# Changing a minibinder against translation initiation factor IF-3

Target, from bacterial IF-3: MAKPTVNVNQAIRAREIRVVGANSEQLGIMPLNEALALAESQQLDLVEVSPTAVPPVCRIMDYGKFKYQQSKKLQEAKKKQSHVVVKEVKLRPKTDEHDLQFKIKHVRRFIEEGNKAKVTLVFRGREITHMEFGVRALERVASEIEDIAVIEMKPKMEGRSMFMIVAPKVKK

Starting binder, 71 residues: SNEDELREFLRKLAEIPPAEMDARVSLKLLESFGLEAGINDAIWHLERIDSEEARRLLREVKEFKRRVEAQ

The target site combines hydrophobic residues (Val20, Val49, Val57, Met61 and Phe66) with two strand arginines, Arg18 and Arg59, and a loop carrying Ser24 and Gln26. All structures are predicted, and every effect comes from comparing computed interfaces rather than from measurement. Each variant is made from the best design so far, called the parent.

## 1. F33L and D41S

Q: Binder Phe33 rests against target Val49, Arg59, Met61 and Phe66, while binder Asp41 forms a salt bridge with target Arg18. Does the F33L/D41S variant retain, exceed or fall short of the parent's predicted binding?

A: It falls far short and cannot be placed reliably on the target. Lost aromatic packing, lost charge pairing or both may be responsible.

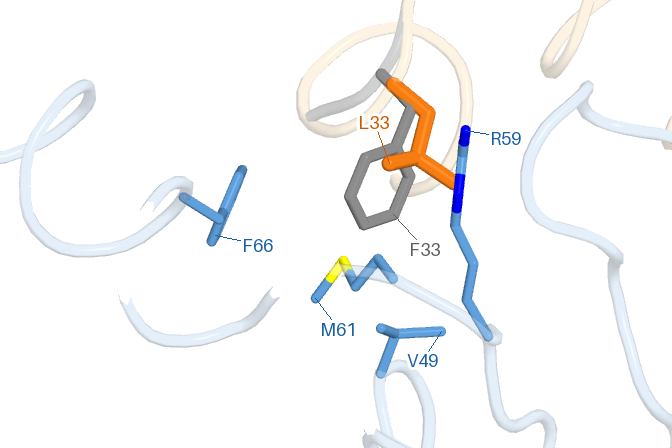
F33L overlaid on the parent's pose, with the old side chain gray, the new one orange, and target Val49, Arg59, Met61 and Phe66 blue. The close-ups each come from a single predicted structure, whose polar contacts are dashed; the text goes by what most predictions agree on, which may be fewer bonds.

## 2. N40Y

Q: Binder Asn40, in helix 3, hydrogen-bonds to the backbone of target Ser24. What is the verdict on N40Y?

A: Strongly detrimental in the prediction, leaving the pose uncertain. Tyrosine is probably too bulky to reproduce that close backbone bond.

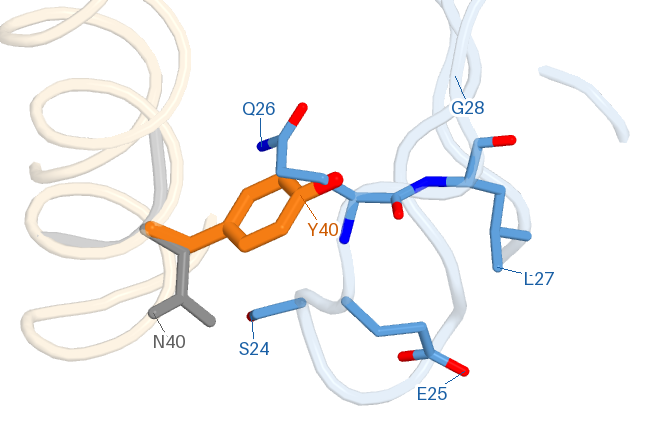
N40Y overlaid on the parent's pose, beside target Ser24 through Gly28.

## 3. K28E and H45G

Q: Binder Lys28 hydrogen-bonds to the target's Val49 backbone, and binder His45 to target Arg18. How do K28E and H45G look for binding?

A: Poor; predicted binding deteriorates, and no dependable pose emerges. Glutamate reverses a charge, while glycine removes a side chain and may loosen helix 3. This variant cannot separate the two effects.

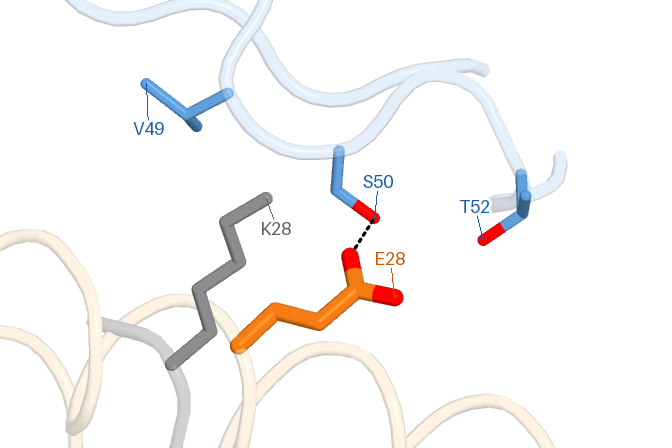
K28E beside target Val49, Ser50 and Thr52.

## 4. V25Y and A37Q

Q: Binder Val25 grazes target Arg18, Ser50, Ala53 and Val57, and binder Ala37 grazes target Ser24 and Arg59. Is V25Y with A37Q an upgrade?

A: No, it is a large predicted downgrade, with the binder's placement unresolved. Either larger side chain could crowd the interface.

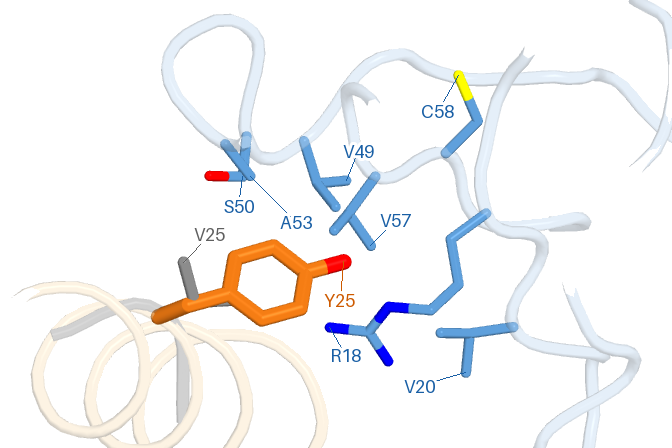
V25Y overlaid on the parent's pose, near target Arg18, Ser50, Ala53 and Val57.

## 5. L29Y

Q: Binder Leu29, in helix 2, lightly contacts target Val20 and Val49. Is binding weaker or stronger with L29Y?

A: Much weaker, the prediction says, and it offers no trustworthy pose. The space beside these valines may not accommodate a large ring with a polar tip.

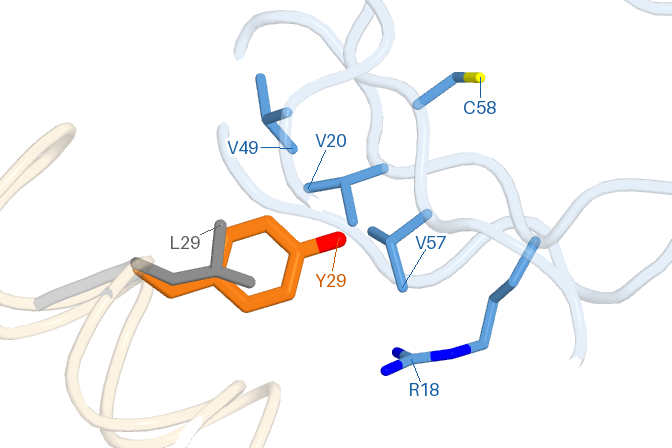
L29Y overlaid on the parent's pose, near target Val20, Val49 and Val57.

## 6. S32M

Q: Binder Ser32, in helix 2, only brushes target Phe66 and Gln70. Does S32M retain, exceed or fall short of the parent's predicted binding?

A: It far exceeds it, and S32M is carried forward. Met32 settles against target Val49, and binder Asp41 gains a hydrogen bond to target Gln26. The flexible, nonpolar methionine probably covers hydrophobic surface that serine cannot reach.

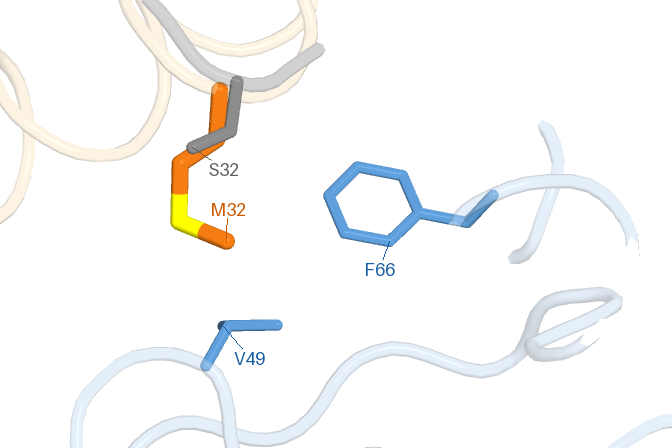
S32M beside target Val49 and Phe66.

## 7. L10I

Q: Binder Leu10, in helix 1, has no lasting contact with the target. What is the verdict on L10I?

A: Beneficial in the prediction, so L10I joins the parent. Ile10 also lacks a steady target contact, and the bond from binder Asp41 to target Gln26 disappears. The contacts do not explain this gain.

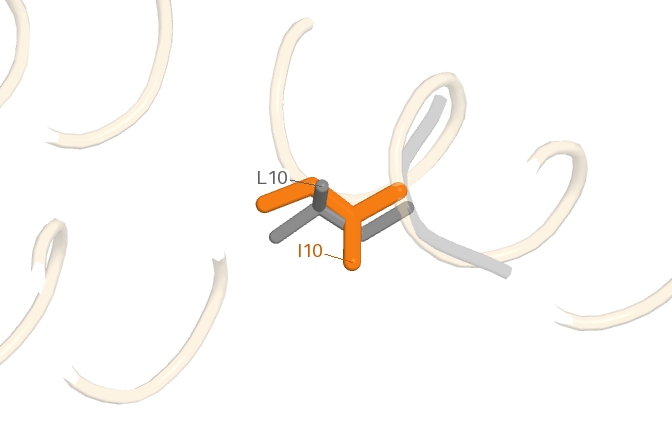
L10I, with no target residue close enough to draw.

## 8. L29I and E36D

Q: Binder Leu29 skims target Val20 and Val49, while binder Glu36 lies against target Ser24. How do L29I and E36D look for binding?

A: Very poor; predicted binding drops sharply, and the pose becomes unreliable. Both changes preserve chemical character, so shape may matter: isoleucine branches nearer the backbone, and aspartate has less reach.

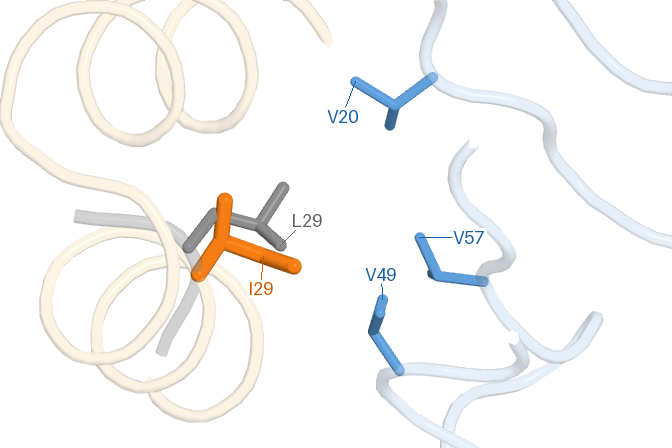
L29I beside target Val20, Val49 and Val57.

## 9. N40H and W44S

Q: Binder Asn40 bonds to the target's Ser24 backbone, and binder Trp44 covers target Arg18, Gln26 and Ile29. Is N40H with W44S an upgrade?

A: No, it is a steep predicted downgrade, without a credible pose. Histidine may disturb the backbone bond, and serine gives up tryptophan's broad packing surface. Either could account for the loss.

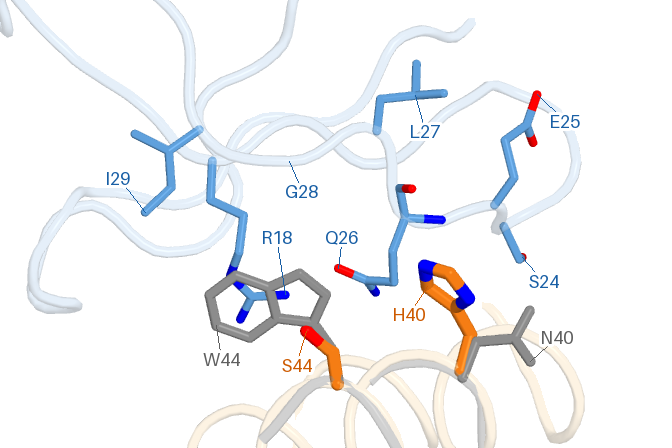
W44S and N40H overlaid on the parent's pose, near target Arg18, Ser24, Gln26 and Ile29.

## 10. V25E and D41Y

Q: Binder Val25 just reaches target Arg18, Ser50, Ala53 and Val57, while binder Asp41 pairs with that arginine. Is binding weaker or stronger with V25E and D41Y?

A: Predicted binding is far weaker, and the binder's position is in doubt. Tyrosine cannot keep the salt bridge, and glutamate may bring charge into partly nonpolar surroundings.

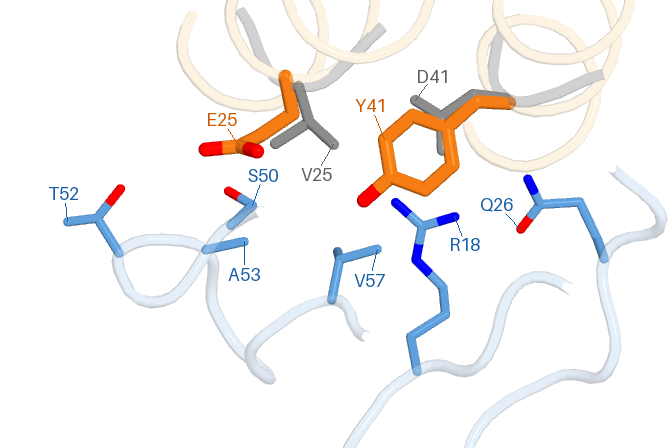
V25E and D41Y overlaid on the parent's pose, near target Arg18, Gln26, Ala53 and Val57.

## 11. M21D and A37D

Q: Binder Met21 makes no steady target contact, and binder Ala37 only grazes target Ser24 and Arg59. Does M21D with A37D retain, exceed or fall short of the parent's predicted binding?

A: It exceeds it, and both changes are kept. Asp37 forms a salt bridge with target Arg59 and nestles against target Ser24 with a hydrogen bond, while Asp21 gains no partner. A37D is thus the likelier contributor, but no variant isolates it.

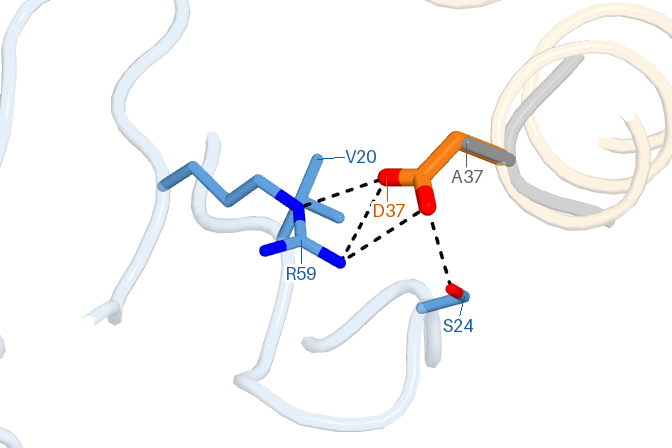
A37D beside target Val20, Ser24 and Arg59.

## 12. E63A

Q: Binder Glu63, in helix 4, has no persistent target contact. What is the verdict on E63A?

A: Neutral in the prediction, so the parent stays. Ala63 does not engage the target either, suggesting that this charge matters little to the interface.

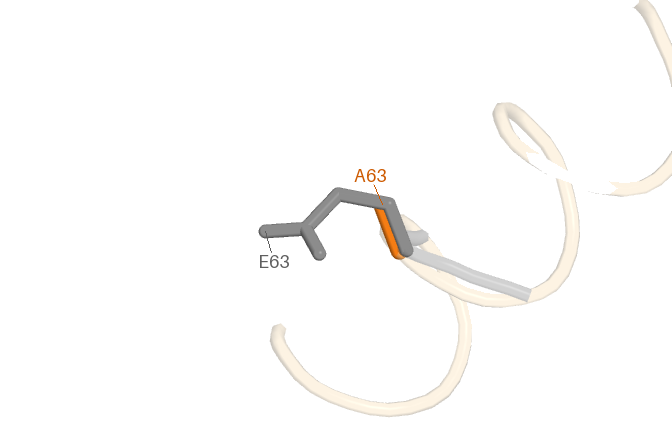
E63A, with no target residue close enough to draw.

## 13. K28P

Q: Binder Lys28, in helix 2, hydrogen-bonds to the backbone of target Val49. How does K28P look for binding?

A: Very poor; computed binding deteriorates greatly. Pro28 loses the bond and merely brushes target Val49 and Ser50. Lacking a backbone amide hydrogen, proline probably also distorts the helix.

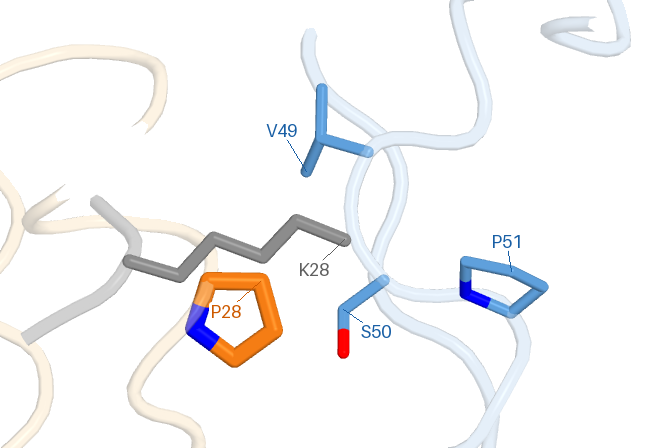
K28P beside target Val49, Ser50 and Pro51.

## 14. E36D

Q: Binder Glu36, in helix 3, leans on target Ser24. Is E36D alone an upgrade?

A: No, it is a predicted sideways move and is not kept. Asp36 scarcely reaches target Ser24, so that packing seems dispensable. This points toward L29I as the problem in variant 8, although the parent has since changed.

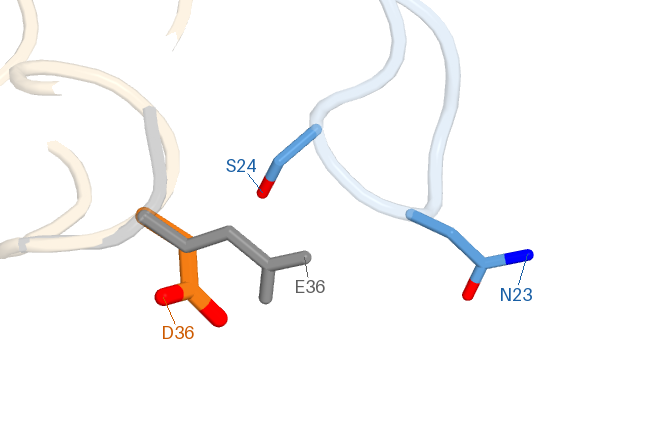
E36D beside target Asn23 and Ser24.

## 15. K28E

Q: Binder Lys28 still bonds to the target's Val49 backbone. Is binding weaker or stronger with K28E alone?

A: Neither, by prediction, so Lys28 stays. Glu28 hydrogen-bonds to target Ser50, binder Arg24 bonds to target Thr52, and binder Val25 presses against target Ala53. These contacts may offset the lost bond. H45G becomes the likelier cause of the decline in variant 3, though that variant has a different parent.

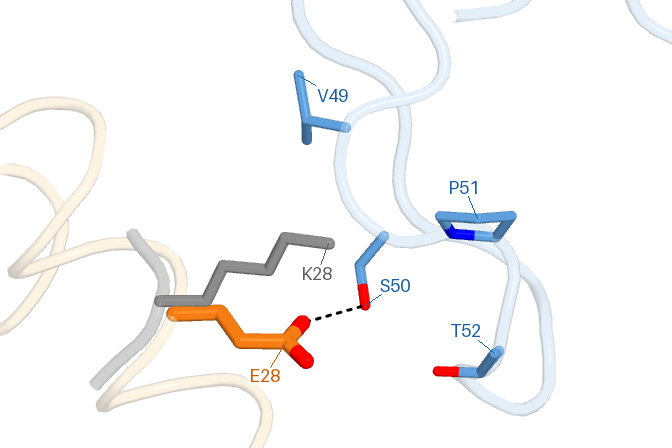
K28E beside target Val49, Ser50, Pro51 and Thr52.

## 16. H45Y

Q: Binder His45, in helix 3, hydrogen-bonds to target Arg18. Does H45Y retain, exceed or fall short of the parent's predicted binding?

A: It retains it, and the parent is unchanged. Tyr45 both bonds to and lies against target Arg18, while binder Leu29 packs against target Val49. Either polar ring appears to serve here.

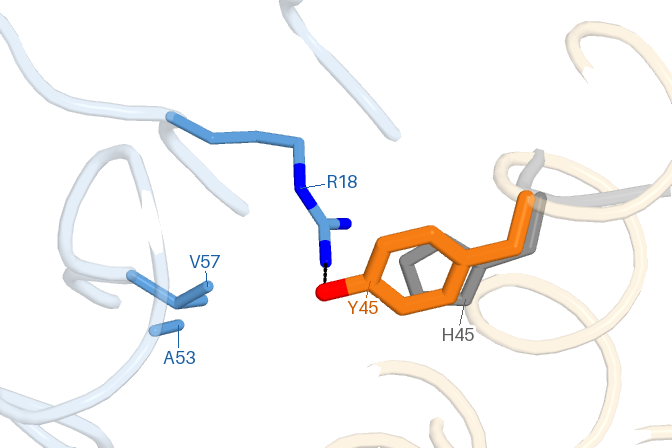
H45Y beside target Arg18, Ala53 and Val57.

## The best design and what the target wants

Variant 11, carrying L10I, M21D, S32M and A37D, is the best overall. Its interface is confidently modelled, and its predicted binding is far better than the starting binder's.

Final sequence: SNEDELREFIRKLAEIPPAEDDARVSLKLLEMFGLEDGINDAIWHLERIDSEEARRLLREVKEFKRRVEAQ

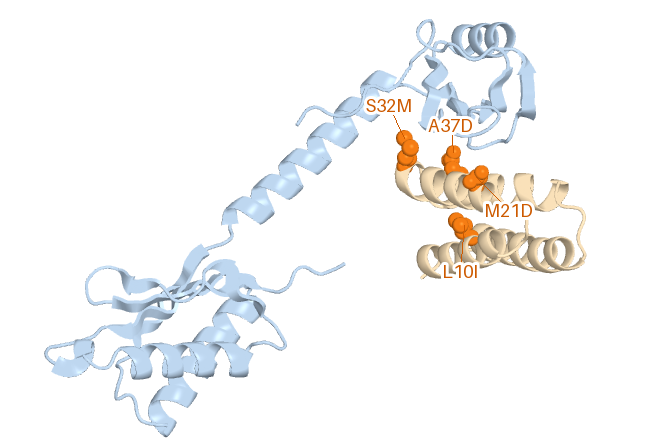
The whole final complex, with the target pale blue, the binder pale orange and side chains that differ from the start as orange spheres.

On binder helix 2, the predictions favor nonpolar Met32 and aromatic Phe33 over the target patch around Val49 and Phe66. On helix 3, they favor designs with Asp37 and Asp41 facing target Arg59 and Arg18 respectively, compact Asn40 at the target's Ser24 backbone, and broad Trp44 across target Arg18, Gln26 and Ile29. Support for binder positions 33, 37, 41 and 44 comes only from contacts and paired changes. Away from the interface, binder Ile10 is favored for reasons that remain unclear.

The predictions tolerate lysine or glutamate at binder position 28, either acid at 36, and histidine or tyrosine at 45. They disfavor proline at 28 and tyrosine at 29 or 40. Less directly, they also argue against isoleucine at 29, glycine at 45, and bulky or charged replacements for binder Val25.